Engineer: The target is the regulatory protein PchR from Cyanophyceae, possibly just one domain of it: MHQVVQQILNCPYQGLTRRLYLESKAIELIALRLDPSFDKKFPDGILKLRSDDVDRLQHAKDILLKDLENPPSLLKLAQQVGLNDYKLKRGFKQLFGTTVFGYLHDYRMQQAYQLLEVEELNITEVSLQVGYNSLSSFNRAFKKKFGINPSKLSN

The starting nanobody, numbered sequentially along its chain, is: EVQLLESGGGLVQAGDSLRLSCAASGRTFSIYAMGWFRQAPGKEREFVAAINRGGDSTYYADSVKGRFTISRDNAKNTVYLQMNSLKPEDTAIYYCAALPFDISGGVWTEYAAAYWGQGTQVTVSS

Backbone model:
Amino acid sequence: MHQVVQQILNCPYQGLTRRLYLESKAIELIALRLDPSFDKKFPDGILKLRSDDVDRLQHAKDILLKDLENPPSLLKLAQQVGLNDYKLKRGFKQLFGTTVFGYLHDYRMQQAYQLLEVEELNITEVSLQVGYNSLSSFNRAFKKKFGINPSKLSN
Amino acid sequence: EVQLLESGGGLVQAGDSLRLSCAASGRTFSIYAMGWFRQAPGKEREFVAAINRGGDSTYYADSVKGRFTISRDNAKNTVYLQMNSLKPEDTAIYYCAALPFDISGGVWTEYAAAYWGQGTQVTVSS
């Protein structure tokens, strides 16, 4: 879309070839505009979300957080809420400020922090409860997110 | 779970200043970015200001930039909104919100918030 517009402005051809090239780009722009999600991309890449799209994206968030150990794939999540892959990815980031699995990652870390701070669970139990298979991966992610080791909270 | 309670709203004259406070209960205040949103009658709730967990980065809506200042005190579990040079169009219910991640650019919508306060009314008369 930005690329198609740049190709038109930077057209390297002259004569009949130029005309054919620009006609093909015009057809390409028409095809892209017929895609329901594309119209929302031309104004600076902002996806225009209808109210039913917002509801579906909120439902996607709820499904994503329902089981931290076994989250759905992006494809399955999109199918469950009735969005295409593009609208799920871009719409989710637009509404919630981060990617689908970035949101899950942040939520897992915040749940881990709360559990370590107020529950009498050890670090291994917390890591498993928030969906990590590897304690070393959990410890690394936790320290990256919060700047401290999980052990600082689990006294 | 975080509980948020706003205070400091009221009726003021155009040009006046007002300071809103948001007290958070719960031990997890310091792990959230915090924000202020507002909703005028008949309008959608809109972003006003946000501050990252450490207080090192702040963000403002264009309509309030230069007039409003967000700050936080993690020791007191409190976030503040200093509102200077108030205008009648600033009249709204102001909501404190806890955001589940630090803000690094992107869209600041009400859907990004994990927890909300009950709101405090600010009315600016001309």
């Amino acid at each position: 879309m930005h690329q198609v517009v740049q190709q038109i402005l930077n057209c390297p051809y002259q004569g009949l070839t130029r005309r054919l090239y620009l006609e093909s780009k015009a057809i390409e722009l028409i095809a892209l505009r017929l895609d329901p999600s594309f119209d929302k991309k031309f104004p600076d890449g902002i996806l225009k979300l209808r109210s039913d799209d917002v509801d579906r994206l909120q439902h996607a968030k709820d499904i994503l957080l329902k089981d931290l150990e076994n989250p759905p794939s992006l494809l399955k999540l999109a199918q469950q809420v009735g969005l295409n892959d593009y609208k799920l990815k871009r719409g989710f980031k637009q509404l919630f400020g981060t990617t689908v699995f970035g949101y899950l990652h942040d939520y897992r870390m915040q749940q881990a922090y709360q559990l370590l701070e107020v529950e009498e669970l050890n670090i291994t139990e917390v890591s498993l409860q928030v969906g990590y298979n590897s304690l070393s991966s959990f410890n690394r992610a936790f320290k990256k997110k919060f700047g401290i080791n999980p052990s600082k909270l689990s006294n | 779970e975080v509980q948020l309670l706003e205070s400091g709203g009221g009726l003021v004259q155009a040009g006046d200043s007002l300071r809103l406070s948001c007290a958070a209960s719960g031990r997890t205040f310091s792990i959230y970015a915090m924000g202020w949103f507002r909703q005028a009658p008949g309008k959608e709730r809109e972003f006003v200001a946000a501050i990252n967990r450490g207080g090192d980065s702040t963000y403002y809506a264009d309509s309030v930039k230069g007039r409003f200042t967000i700050s936080r005190d993690n020791a007191k579990n409190t976030v503040y909104l200093q509102m200077n040079s108030l205008k009648p169009e600033d009249t709204a219910i102001y909501y404190c919100a806890a955001l589940p991640f630090d803000i690094s650019g992107g869209v600041w919508t009400e859907y990004a918030a994990a927890y909300w306060g009950q709101g405090t009314q600010v009315t600016v008369s001309s």

Analyst: All structures and effects on binding here are computed predictions, not laboratory measurements.

Engineer: The first trial makes F101S and I103L in the binder's CDR3. F101 rests against target T98, Y103 and D106, while I103 has no steady contact. What's the verdict?

Analyst: Favourable: predicted binding improves, and this becomes the parent. S101 hydrogen-bonds to target D106, and L103 finds no lasting partner. A small hydroxyl may suit that carboxylate better than an aromatic ring, though neither swap is isolated.

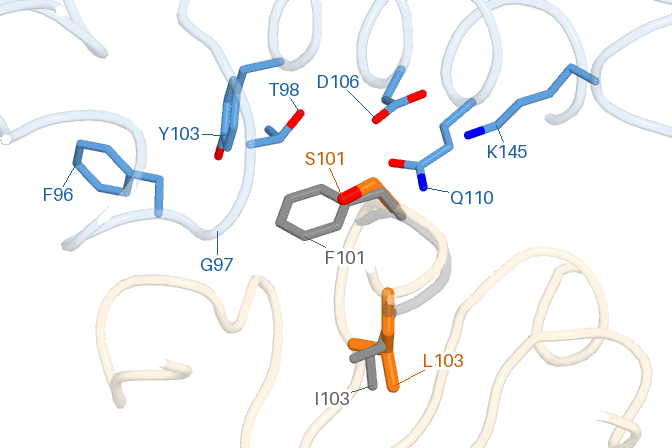
F101S and I103L near target T98, Y103 and D106, with old side chains gray, new ones orange and target residues blue. Each close-up shows one of several predicted models, with close polar atoms joined by dashes; the text goes by what most predictions agree on, which may be fewer bonds.

Engineer: Binder T28 lies against target Y113 and Q114, and W108 has no steady contact. True or false: with T28S and W108Y, it binds less well than the parent.

Analyst: False; it's predicted to bind about as well, so the parent stays. S28 only grazes target Y113 and E117, binder R27 leaves target V118, and Y108 meets target G97. These changes may offset each other.

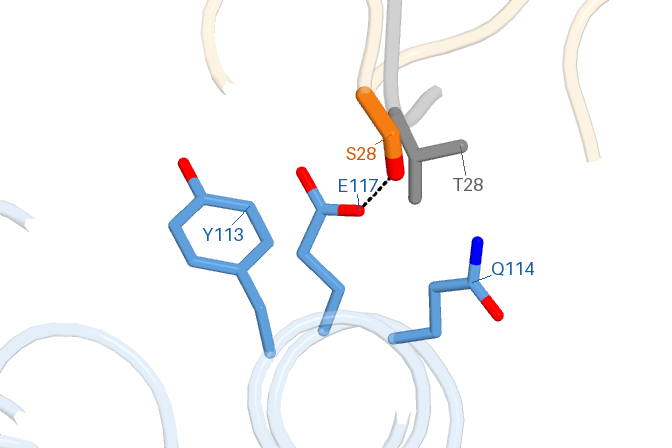
T28S beside target Y113, Q114 and E117.

Engineer: In CDR1, R27 touches target E117 and V118 and hydrogen-bonds to the E117 backbone. Binder L99 brushes target Q110. Choose one label for R27H with L99V: beneficial, detrimental or neutral.

Analyst: Detrimental, by prediction, so the parent stays. No reliable binding arrangement emerges, leaving the new contacts unknown. Histidine may lack arginine's reach, but L99V could also contribute.

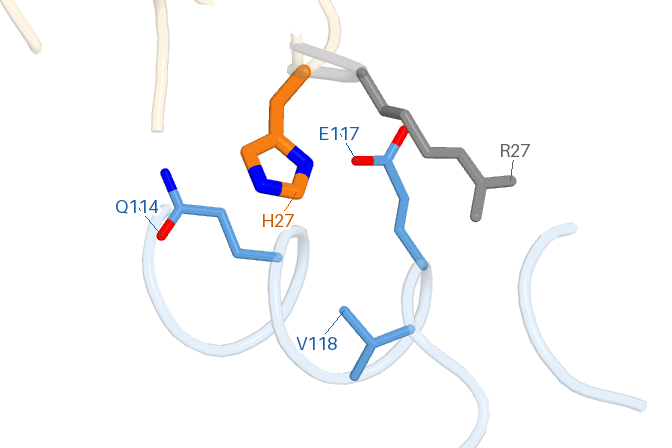
R27H beside target Q114, E117 and V118.

Engineer: Binder Y32 leans on target Q110 and hydrogen-bonds to target Q114. Binder A112 touches target F96, and W108 has no stable partner. Can I order Y32F, W108Y and A112N together without losing binding?

Analyst: No, predicted binding drops sharply, and the variant is set aside. It can't be placed with confidence. Since W108Y was tolerated earlier, I suspect the missing tyrosine hydroxyl, the larger, polar asparagine beside F96, or both.

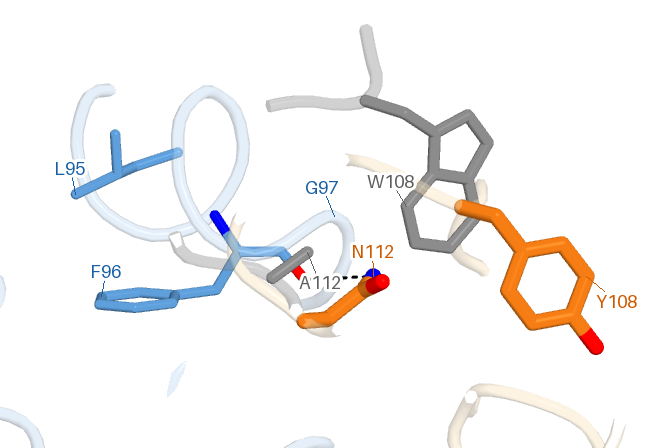
A112N and W108Y near target L95, F96 and G97.

Engineer: T28S with Y32F alters the CDR1 residues touching target Q110, Y113 and Q114. If I drop that pair from the panel, do I miss a better binder?

Analyst: No, drop it; predicted binding declines, with no dependable pose. T28S was tolerated alongside W108Y, so suspicion falls on phenylalanine, which cannot make Y32's hydrogen bond.

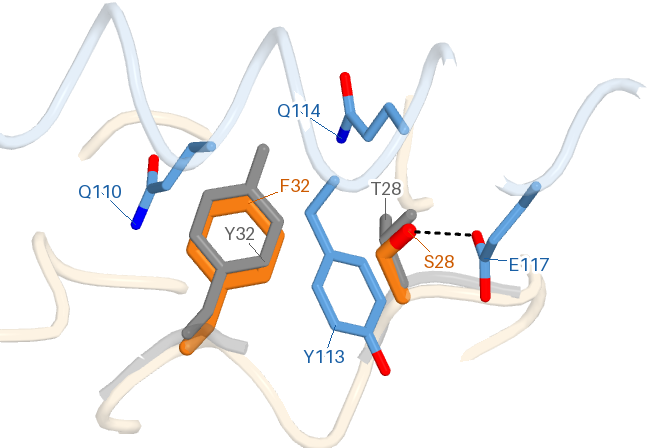
T28S and Y32F near target Q110, Y113, Q114 and E117.

Engineer: Binder S30 skims target Y113, while Y32 holds target Q110 and Q114. In which direction do S30L and Y32R push binding?

Analyst: Steeply downward in the prediction, so neither is kept. The placement is uncertain. Arginine can donate hydrogen bonds but may be a poor substitute for the ring's packing, and leucine's bulk could also interfere.

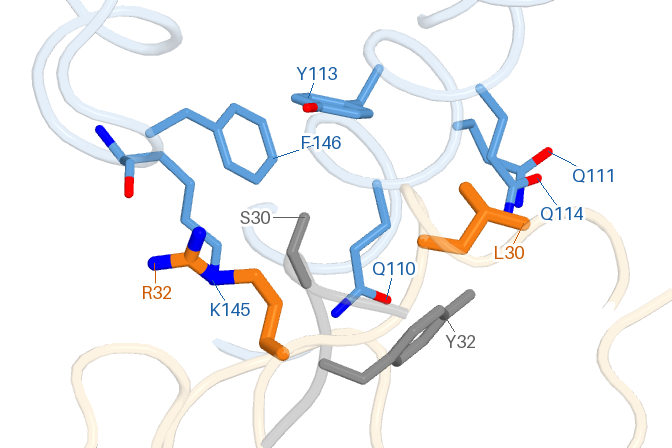
Y32R and S30L laid onto the parent's pose, near target Q110, Y113 and Q114.

Engineer: In CDR2, R53 hydrogen-bonds to the backbone of target K145. Binder D102 grazes that lysine, and V107 grazes target Q94. What's the verdict on R53S, D102E and V107N?

Analyst: Unfavourable, with much weaker predicted binding and no trustworthy pose. The parent stands. Serine is probably too short to keep arginine's hydrogen bond, but the three effects can't be separated.

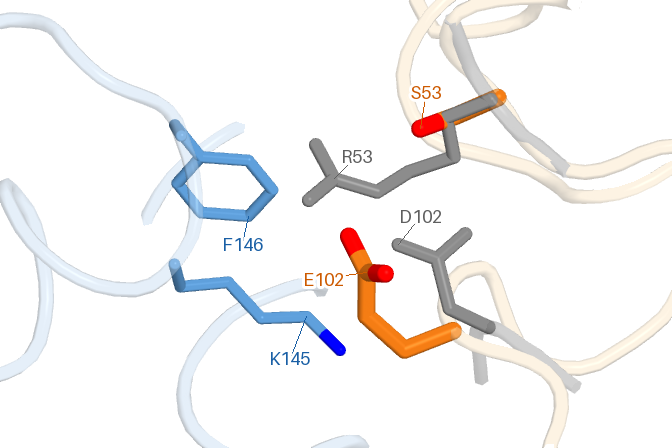
D102E and R53S laid onto the parent's pose, near target K145 and F146.

Engineer: Binder P100 lightly touches target Y103, D106 and Q110, S101 bonds to target D106, and D102 brushes target K145. True or false: P100L, S101F and D102Y together weaken binding.

Analyst: True, it's predicted to bind far less well, and isn't kept. No convincing complex emerges. Restoring phenylalanine removes the hydroxyl that bonds to D106, and three bulky neighbours may crowd the loop.

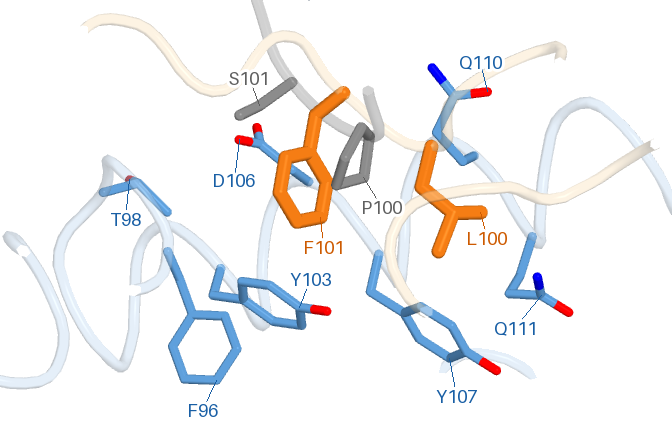
S101F and P100L near target Y103, D106, Y107 and Q110.

Engineer: Binder P100 has only those light contacts, and A114 has no steady one. Is P100I with A114Q beneficial, detrimental or neutral?

Analyst: Beneficial, as modelled, and it becomes the parent. I100 nestles against target Y103 and Y107, and its backbone hydrogen-bonds to target Q110. Binder Q114 just reaches target Y107 and Q110. Isoleucine plausibly fills this aromatic patch better than proline, although the glutamine may help.

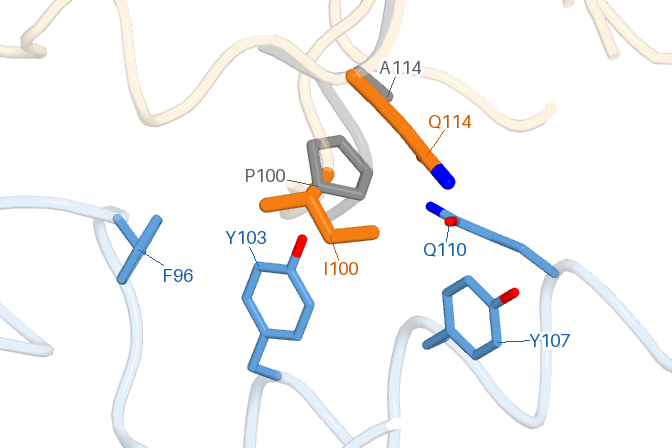
P100I and A114Q near target Y103, Y107 and Q110.

Engineer: In this parent, G54 and V107 have no steady contacts, and W108 skims target G97. Can I order G54S, V107G and W108Y without worrying about losing binding?

Analyst: Yes, binding is expected to hold about steady, so the parent stays. G107 grazes target Q94 and G97, S54 and Y108 lack steady partners, and binder R27 loses its bond to target E117. The swapped side chains seem to carry little of the interface.

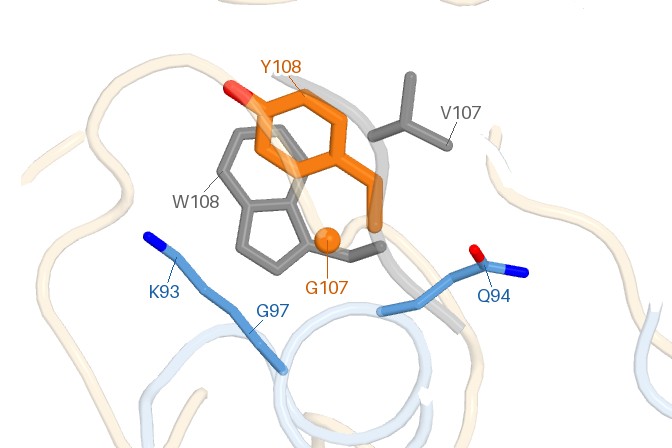
V107G and W108Y near target K93, Q94 and G97, with the parent laid onto the new pose.

Engineer: Binder L99 brushes target Q110, and S104 has no lasting contact. Would skipping L99F with S104D mean missing a better binder?

Analyst: No, predicted binding is about the same, and the parent remains. Neither new residue steadily engages the target. Binder I100 gains packing against target D106 and Q110, perhaps balancing the loss of R27's bond to target E117.

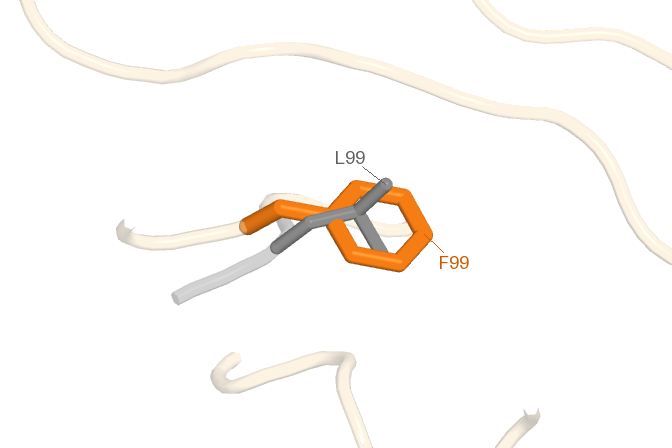
L99F, with no target residue close enough to be drawn.

Engineer: From the same parent, where L99 grazes target Q110 and S104 and V107 lack steady partners, which way do L99F, S104P and V107G push binding?

Analyst: Upward, by prediction, making this the parent. F99 and P104 have no steady contact, and G107 only skims target G97. Binder R53 gains packing on target K145, as does I100 on target D106 and Q110. However, the hydrogen bonds from R27 to target E117 and I100 to target Q110 go, along with T28's packing on target Q114.

The contacts don't clearly explain the gain. L99F and V107G each appeared in neutral trials, so proline, or the combination, may shape the loop favourably.

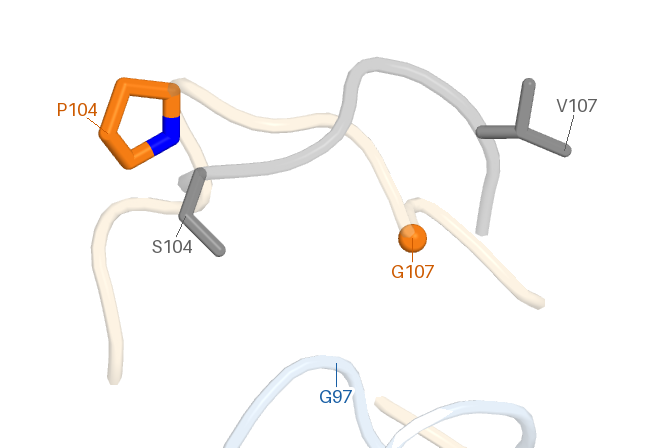
V107G and S104P near target G97.

Engineer: Binder I31 sits against target Q110, Y113 and F146, I100 against target Y103, D106, Y107 and Q110, and L103 against target G97. What's the verdict on I31V, I100D and L103V?

Analyst: Strongly unfavourable for predicted binding, so none is kept. There's no reliable pose. Aspartate would put a negative charge beside aromatic rings and acidic D106, while both valines trim side chains used for packing. Any of these could hurt.

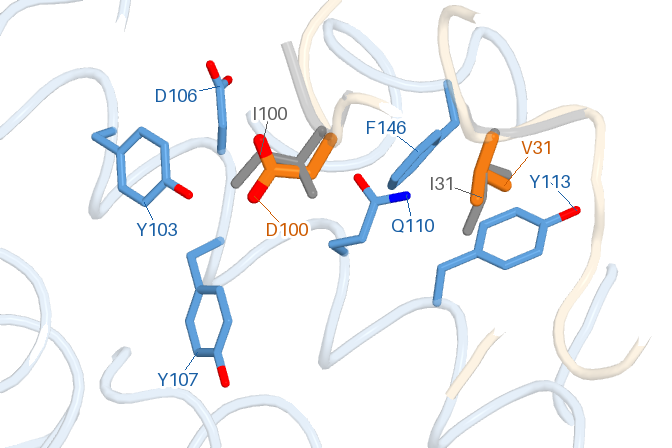
I100D and I31V laid onto the parent's pose, near target Y103, D106, Y107, Y113 and F146.

Engineer: Binder Y32 still bonds to target Q114, and S101 to target D106. True or false: with Y32F and S101R, it no longer binds as well as the parent.

Analyst: True, modelled binding is far weaker, and the parent stays. F32 still touches target Q110 but loses the hydrogen bond. R101 forms a salt bridge with target D106, touches target T98 and bonds to the backbone of target G97, while binder R53 loses its packing on target K145. The salt bridge may fail to repay those losses, or arginine may itself fit poorly.

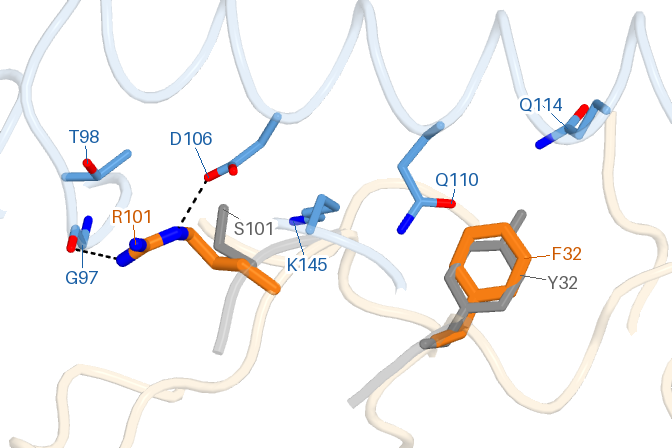
S101R and Y32F near target G97, D106, Q110 and Q114.

Engineer: Binder G54 has no steady contact, and A112 rests on target F96. Which label fits G54N with A112S: beneficial, detrimental or neutral?

Analyst: Detrimental in the prediction, so it's discarded. N54 finds no partner, and S112 still touches F96. Binder R53 loses its packing on target K145, though also their like-charge proximity. A hydroxyl may suit the phenyl ring poorly, or replacing glycine may disturb CDR2, although G54S was tolerated.

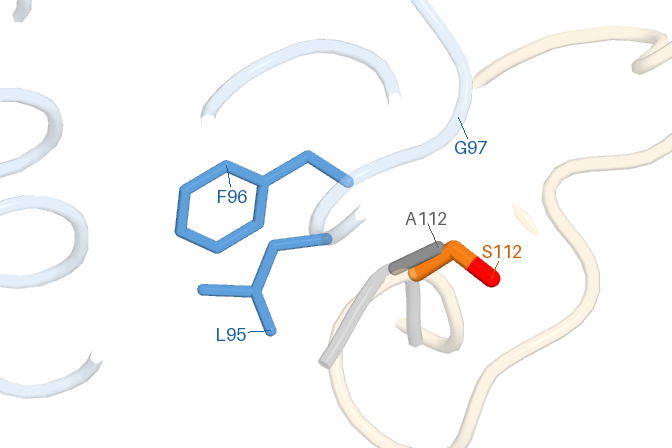
A112S near target L95, F96 and G97.

Engineer: Which design is best overall?

Analyst: The one carrying L99F, P100I, F101S, I103L, S104P, V107G and A114Q. It's predicted to bind far better than the start, with moderate confidence in its interface: EVQLLESGGGLVQAGDSLRLSCAASGRTFSIYAMGWFRQAPGKEREFVAAINRGGDSTYYADSVKGRFTISRDNAKNTVYLQMNSLKPEDTAIYYCAAFISDLPGGGWTEYAAQYWGQGTQVTVSS

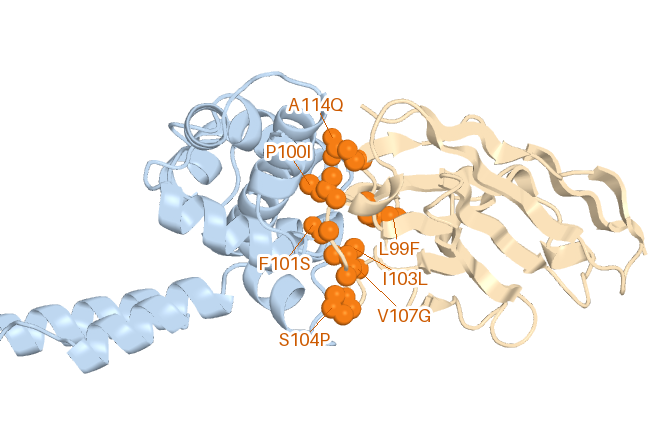
The final complex, with the target pale blue, the binder pale orange and side chains that differ from the start as orange spheres.

Engineer: What does this target want from a binder?

Analyst: The predictions favor isoleucine at binder position 100 against target Y103 and Y107, and a small hydrogen-bonding serine at 101 facing target D106. They favor keeping I31 against target Y113 and F146, Y32 bonded to target Q114, arginines at 27 and 53, and small, nonpolar A112 on target F96.

Binder Y111 covers target V54, Q58, L95 and F96, and T109 bonds to the L95 backbone, though neither was varied. Binder Q114 ends up bonded to target Y103. Binder positions 99, 104, 107 and 108 look more accommodating.

Because swaps came in groups, the cautions are inferences: avoid removing Y32's hydroxyl, putting negative charge at 100, crowding 100 to 102 with bulky side chains, or making 112 polar.